Q: What stands out at this site on the Klebsiella pilus assembly protein PilZ?

A: A leucine on one of its strands, flanked by aromatic residues and approached by all three binding loops of a nanobody. The structures and binding changes here are all computed, not measured.

Q: The target sequence is: MVQRRRDPRFRLRHEHEFFCHGRHKNGENYLFEIKDISDGGCALMTRSPNLKFLSHNAILKNAILALAEYGEITVDLVIKNVVMVTLDDNEKSDSYYQISCQFKFRHLDNKKRIEKVLLDLIMEAKRKKRV

The starting nanobody, numbered sequentially, is: QVQLVESGGGLAQAGGSLRLSCAASGRTLSRSPRAWFRQPPGKEREFVAAGVGSGAYTYYADSVKGRFTISRDNAKNTVYLQMNSLKPEDTAVYYCAAHAFGLIRNPDDYRYWGQGTQVTVSS

Structure prediction before any mutation:
């Protein structure tokens, strides 16, 4: 039986306004928009080019996922990839950095909270379709 | 679009207090990061304070920590900066900012800005 990873990802829209923020040990206070979320990870977005602290397998300890009406969830993030994303036919004027992260949970309750948030997002999106 | 309007600036004596307000209109910003920056005469704009997570998490520049307090009234879509124990070096144009996607302390990482309000602190 083959496990597929694409099904649990939920792509967020601007109205969700989910953010990831915290303080890196180097003193930087970061804040990134959450682009998508799954039970195992998330994609973050930023316009900031100052991302040297986000090397492959770097860990953002005690990152805070601010999930709007679902509250805040603290999690460690393992950085897997940072890539520049260029929007359509706008050359570099609307470029963003996408940061792919895996969750590392210190407390299993927070894993369950993320799973519940993901389920609620999926169910609400189904209810808002025209049917 | 979002419009930010600062108010509450003016003249204060050293040791005095002022309260700045930043009202947002247009799209609701109750979840977005809100921040205060200031530009002292002849200097670059510098970070003062920020609130994240509907105001639950706050960040301050070391120079204002313990003296300034950021707060938020989400029902009014308004952010406040309570400035106590004012010093002449707090003299600056104060700007509110919203919608950061990067480093909280970096002004280049904020999308929306107000026009600024002058704060002058005399000796």
């Amino acid at each position: 039986m083959v496990q597929r990873r694409r099904d649990p990802r939920f792509r967020l829209r601007h109205e969700h306004e989910f953010f990831c923020h915290g303080r890196h040990k180097n003193g930087e206070n970061y804040l990134f928009e959450i682009k998508d979320i799954s039970d195992g990870g998330c994609a973050l977005m930023t316009r900031s080019p100052n991302l040297k602290f986000l090397s492959h397998n770097a860990i953002l300890k005690n990152a805070i996922l601010a999930l709007a009406e679902y509250g805040e969830i603290t999690v460690d993030l393992v950085i897997k990839n940072v890539v520049m994303v260029t929007l359509d036919d706008n050359e570099k004027s609307d470029s963003y950095y996408q940061i792919s992260c895996q969750f590392k949970f210190r407390h299993l309750d927070n894993k369950k909270r993320i799973e519940k948030v993901l389920l609620d997002l999926i169910m609400e999106a189904k209810r808002k379709k025209r049917v | 679009q979002v419009q930010l309007v600062e108010s509450g600036g003016g003249l204060a004596q050293a040791g005095g207090s002022l309260r700045l307000s930043c009202a947002a209109s247009g799209r609701t910003l109750s979840r977005s990061p809100r921040a205060w920056f200031r530009q002292p005469p002849g200097k670059e704009r510098e970070f003062v304070a920020a609130g994240v997570g509907s105001g639950a998490y706050t960040y301050y520049a070391d120079s204002v920590k313990g003296r300034f307090t950021i707060s938020r009234d989400n029902a009014k879509n308004t952010v406040y900066l309570q400035m106590n124990s004012l010093k002449p070096e707090d003299t600056a144009v104060y700007y509110c900012a919203a919608h950061a996607f990067g480093l909280i302390r970096n002004p280049d990482d904020y999308r929306y800005w107000g026009q600024g309000t002058q704060v002058t602190v005399s000796s």

Each step makes swaps in the baseline, the best nanobody so far. How does F101L+L103S bind in comparison?

A: In CDR3, F101 lies against target F19 and E33, and L103 against target E28, Y30 and F53. The variant is predicted to bind far more weakly. No reliable pose emerges. Serine may be too small and polar for that aromatic patch, though either swap could be responsible.

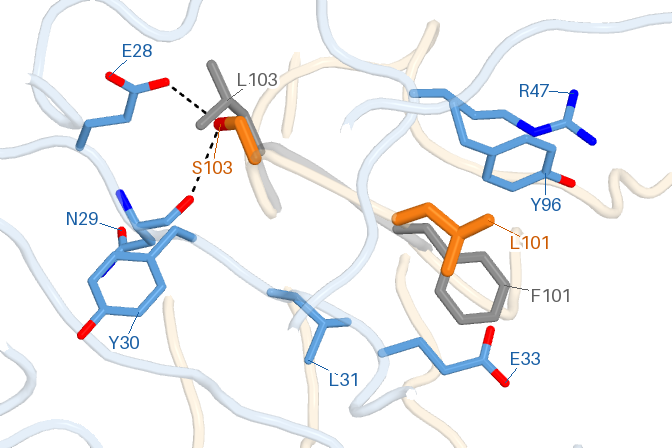
F101L+L103S near target Y30 and E33, with old side chains gray, new ones orange and target residues blue. Here and below, any dashes link polar atoms that lie close in one sampled model; a bond that most other predictions lack is treated as absent in the text.

Q: Is F101L+R105Q a better, worse or equivalent binder?

A: F101 also makes backbone hydrogen bonds to target T46 and R47, while R105 hydrogen-bonds to target N29 and sits near target R23. A better binder, as modelled, and the new baseline. L101 keeps those backbone bonds and reaches target Y96, Q105 only grazes N29, and CDR1 gains backbone bonds to target E17. Leucine may fit better, or glutamine may relieve repulsion from R23.

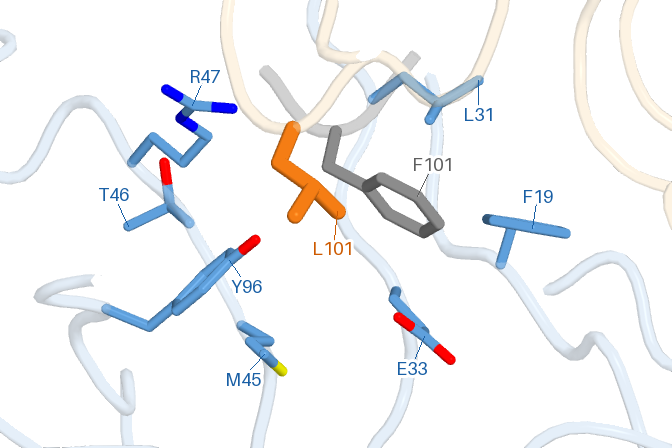
F101L beside target E33, T46, R47 and Y96.

Q: Should I order S32V+D109N?

A: S32 in CDR1 meets target F19 and bonds through backbone to target E17; D109 in CDR3 hydrogen-bonds to target S48. Predicted binding drops sharply. V32 still touches E17, but both hydrogen bonds disappear, as does binder R31's backbone bond to E17. Those losses probably explain the drop.

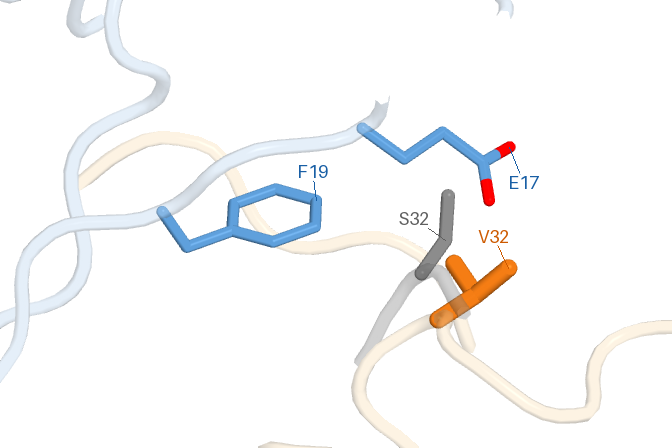
S32V beside target E17 and F19.

Q: Would S32Y+A100G raise or lower binding?

A: S32 again sits by target E17 and F19, and A100 in CDR3 just brushes target L31. Raise it, the prediction says, so both swaps stay. Y32 lies against F19 and hydrogen-bonds to target E33, while G100 remains marginal. Tyrosine's ring and hydroxyl plausibly suit this mixed surface, though glycine may also help the loop settle.

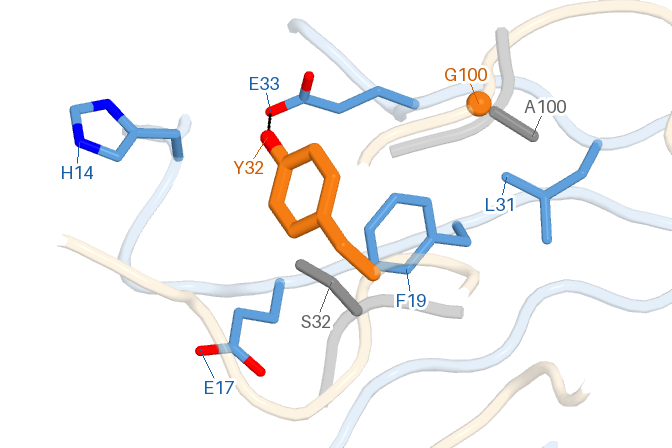
S32Y+A100G near target F19, L31 and E33.

Q: With V52I+G55L, is binding tightened or loosened?

A: In CDR2, V52 touches target L31, and G55 has no lasting partner. Tightened, by the look of the model, and this becomes the baseline. I52 spans target L31 and H21, suggesting that its extra carbon fills a gap. L55 makes no stable contact, so any contribution from it is unexplained.

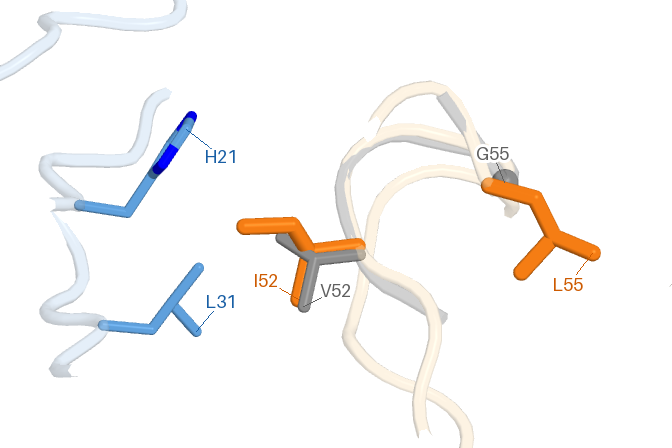
V52I+G55L near target H21 and L31.

Q: How does H99E+L103V compare with that baseline?

A: H99 in CDR3 has no regular partner, and L103 rests on target E28 and F53. The variant is expected to bind more weakly. V103 trades F53 for target L51, and E99 skims target R47. Valine may be too short to reach the F53 ring.

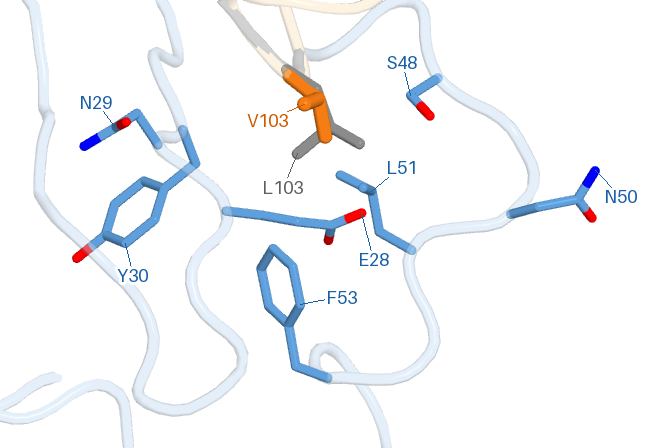
L103V among target E28, L51 and F53.

Q: How do you rate Y57K+N106S?

A: Y57 in CDR2 lies against target H21 and E72, hydrogen-bonding to the latter; N106 in CDR3 grazes target N50. About equivalent in the prediction, so the baseline stands. K57 only brushes H21, and S106 loses touch. These contacts may be dispensable, or lysine's charge may compensate near E72.

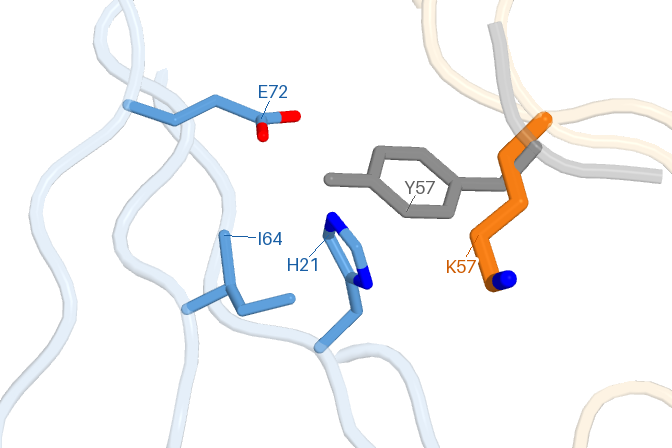
Y57K near target H21 and E72.

Q: Does P33V+Y110D bind better or worse?

A: P33 in CDR1 sits against target L31, and Y110 in CDR3 lightly touches target R47. Much worse, as computed. There is no trustworthy pose to inspect, but proline's rigidity or tyrosine's bulk may have been holding a loop in shape.

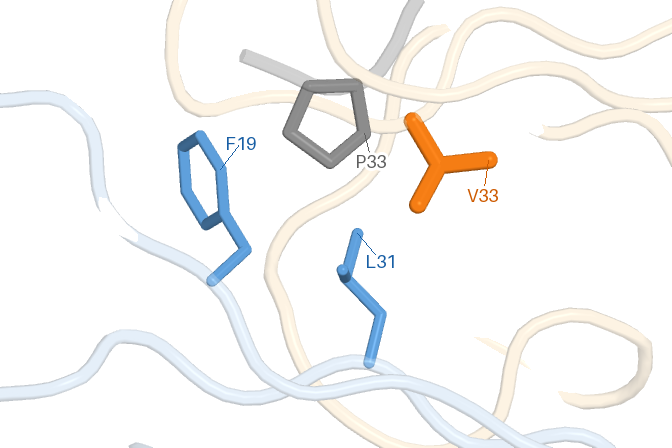
P33V near target F19 and L31.

Q: Which way would Y57V+L103F move binding?

A: Y57 meets target H21 and E72, and L103 meets target E28 and F53. It would most likely lower predicted binding a great deal. V57 scarcely reaches H21, F103 trades E28 for target Y30, and CDR1 loses contacts with target E17 and E33. Since lysine seemed tolerable at 57, the bulky phenylalanine is the likelier cause.

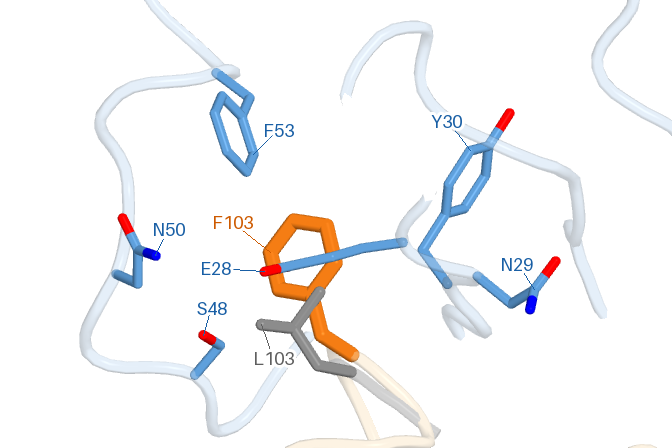
L103F among target E28, Y30 and F53.

Q: Does G100K+I104T tighten or loosen the grip?

A: G100 skims target L31. I104, also in CDR3, covers target N29, Y30 and L31 and pairs backbones with N29. The modelled grip is greatly loosened, and no convincing pose forms. Lysine may crowd the loop, or threonine may be too polar for that surface.

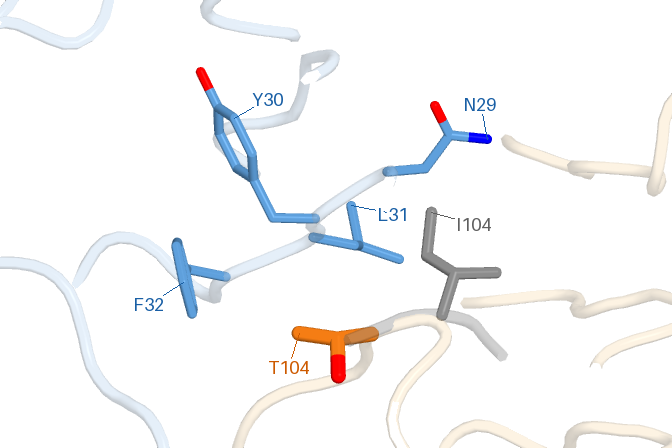
I104T beside target N29, Y30 and L31.

Q: How does the I52L+L101F variant bind?

A: I52 touches target H21 and L31; L101 nestles among target F19, F32, E33, M45 and T46. More weakly than the baseline, in the prediction. L52 keeps the same partners, while F101 retains its backbone bonds and gains L31 but no longer presses against F19 or T46. With the earlier F101L+R105Q result, this suggests that leucine fits better, though neither step isolates it.

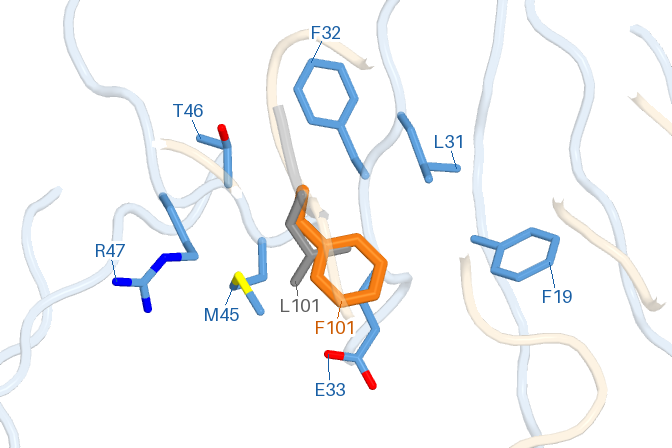
L101F among target F19, L31, M45 and T46.

Q: What is the verdict on I104V+R111K?

A: I104 lies along target N29, Y30 and L31. R111 in CDR3 forms a salt bridge with target D94, close to positive target R47. The two designs are modelled as roughly equivalent, so the baseline stays. V104 loses L31 but keeps the backbone pairing, and K111 keeps the bridge, so the essentials seem preserved.

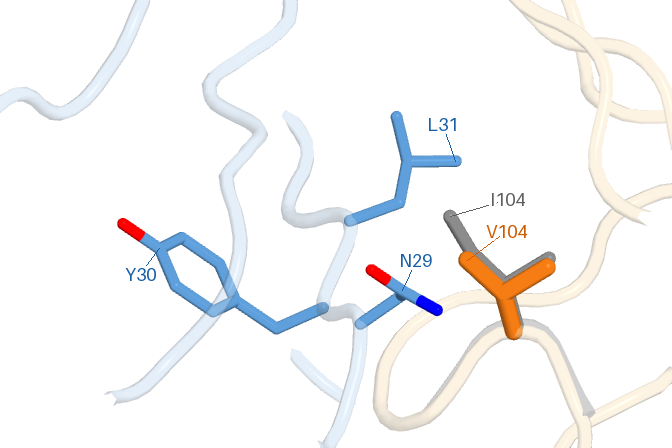
I104V beside target N29, Y30 and L31.

Q: Is R31K+L103F worth ordering?

A: R31 in CDR1 forms a salt bridge with target E17 and touches target A68; L103 rests on target E28 and F53. Expected binding falls steeply. K31 loses the bridge, and F103 leaves F53 for target Y30 and S48. CDR1 sheds the same contacts as with Y57V+L103F, hinting that the larger ring shifts the whole binder.

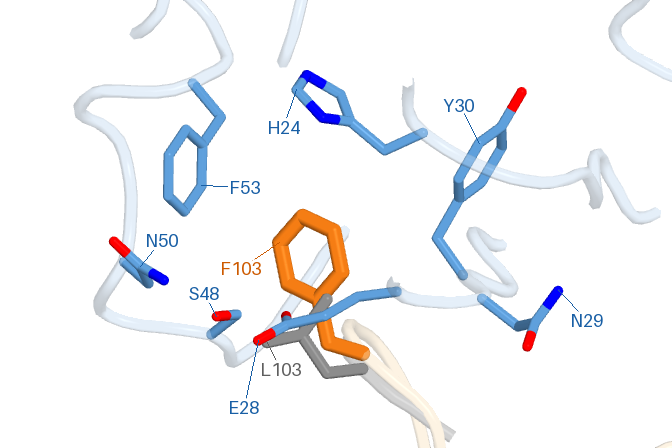
L103F among target E28, Y30, S48 and F53.

Q: Would Y32D+L101M raise or lower binding?

A: Y32 lies against target E17 and F19 and hydrogen-bonds to target H14 and E33; L101 fills the space by target F19, F32 and M45. Lower it greatly, the model suggests. D32 retains only F19, binder R31 loses its salt bridge, and M101 gives up F19, F32 and the backbone bond to target T46. Aspartate is probably repelled by the target's glutamates, and methionine may add to the loss.

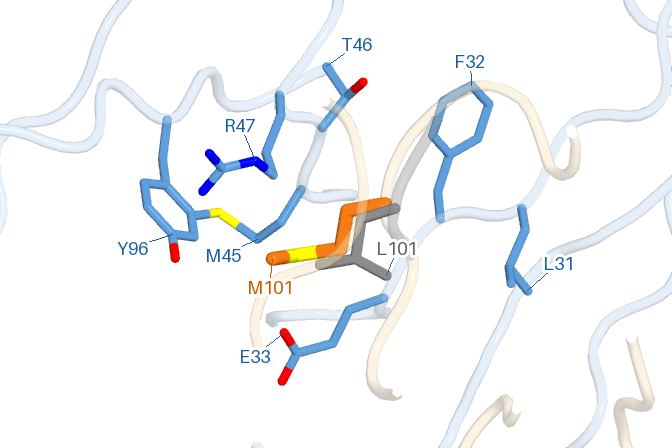
L101M among target F32, M45, T46 and Y96.

Q: Does H99D+G102I tighten or loosen binding?

A: H99 has no consistent contact, and G102 in CDR3 pairs backbones with target L31. Predicted binding is loosened drastically, and no dependable pose appears. Isoleucine may leave no room for that close backbone approach, although acidic residues at 99 have appeared only in weaker-ranked designs.

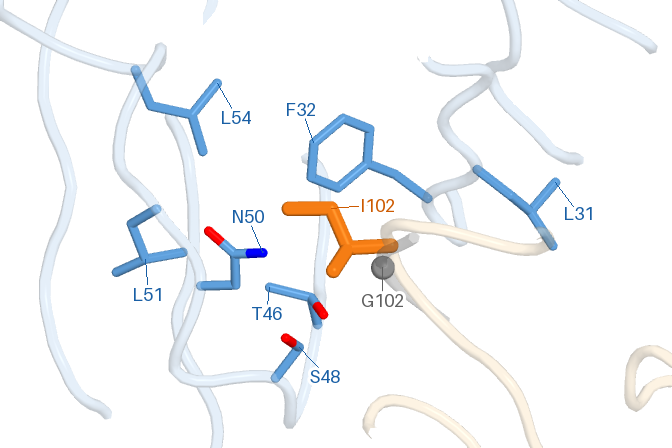
G102I near target L31, F32 and T46.

Q: Which design is best overall?

A: The one carrying S32Y+V52I+G55L+A100G+F101L+R105Q, which has a confidently modelled interface and is predicted to bind far better than the start.

Its sequence is: QVQLVESGGGLAQAGGSLRLSCAASGRTLSRYPRAWFRQPPGKEREFVAAGIGSLAYTYYADSVKGRFTISRDNAKNTVYLQMNSLKPEDTAVYYCAAHGLGLIQNPDDYRYWGQGTQVTVSS

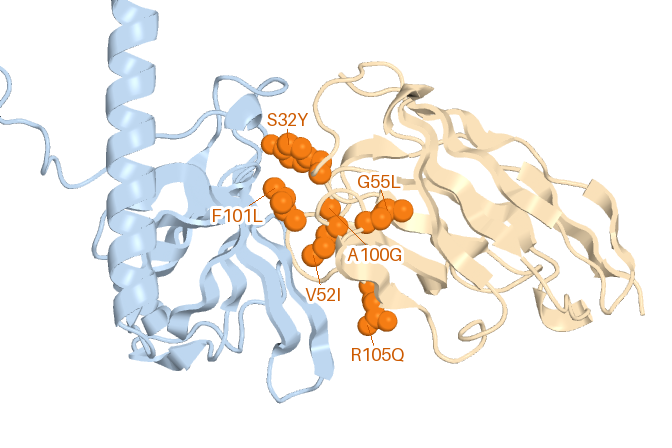
The final complex, with the target pale blue, the binder pale orange and side chains that differ from the start as orange spheres.

Q: What does this target want from a binder?

A: The predictions favor a CDR3 whose backbone bonds to target N29, L31, T46 and R47, with leucine at 101, glycine at 102, leucine at 103 and isoleucine or valine at 104. Nearby, they favor a small residue at 100, neutral glutamine at 105, aspartate at 109 for target S48, and a positive charge at 111 for target D94.

In CDR1, they favor arginine at 31 for target E17 and tyrosine at 32 for target F19 and E33. Binder P33 and I52 cover target L31, while position 57 looks more forgiving.

They disfavor an acid at 32, bulk at 100 or 102, a polar residue at 104, and either shrinking or enlarging L103. Because the swaps came in pairs, each single-position preference remains an inference.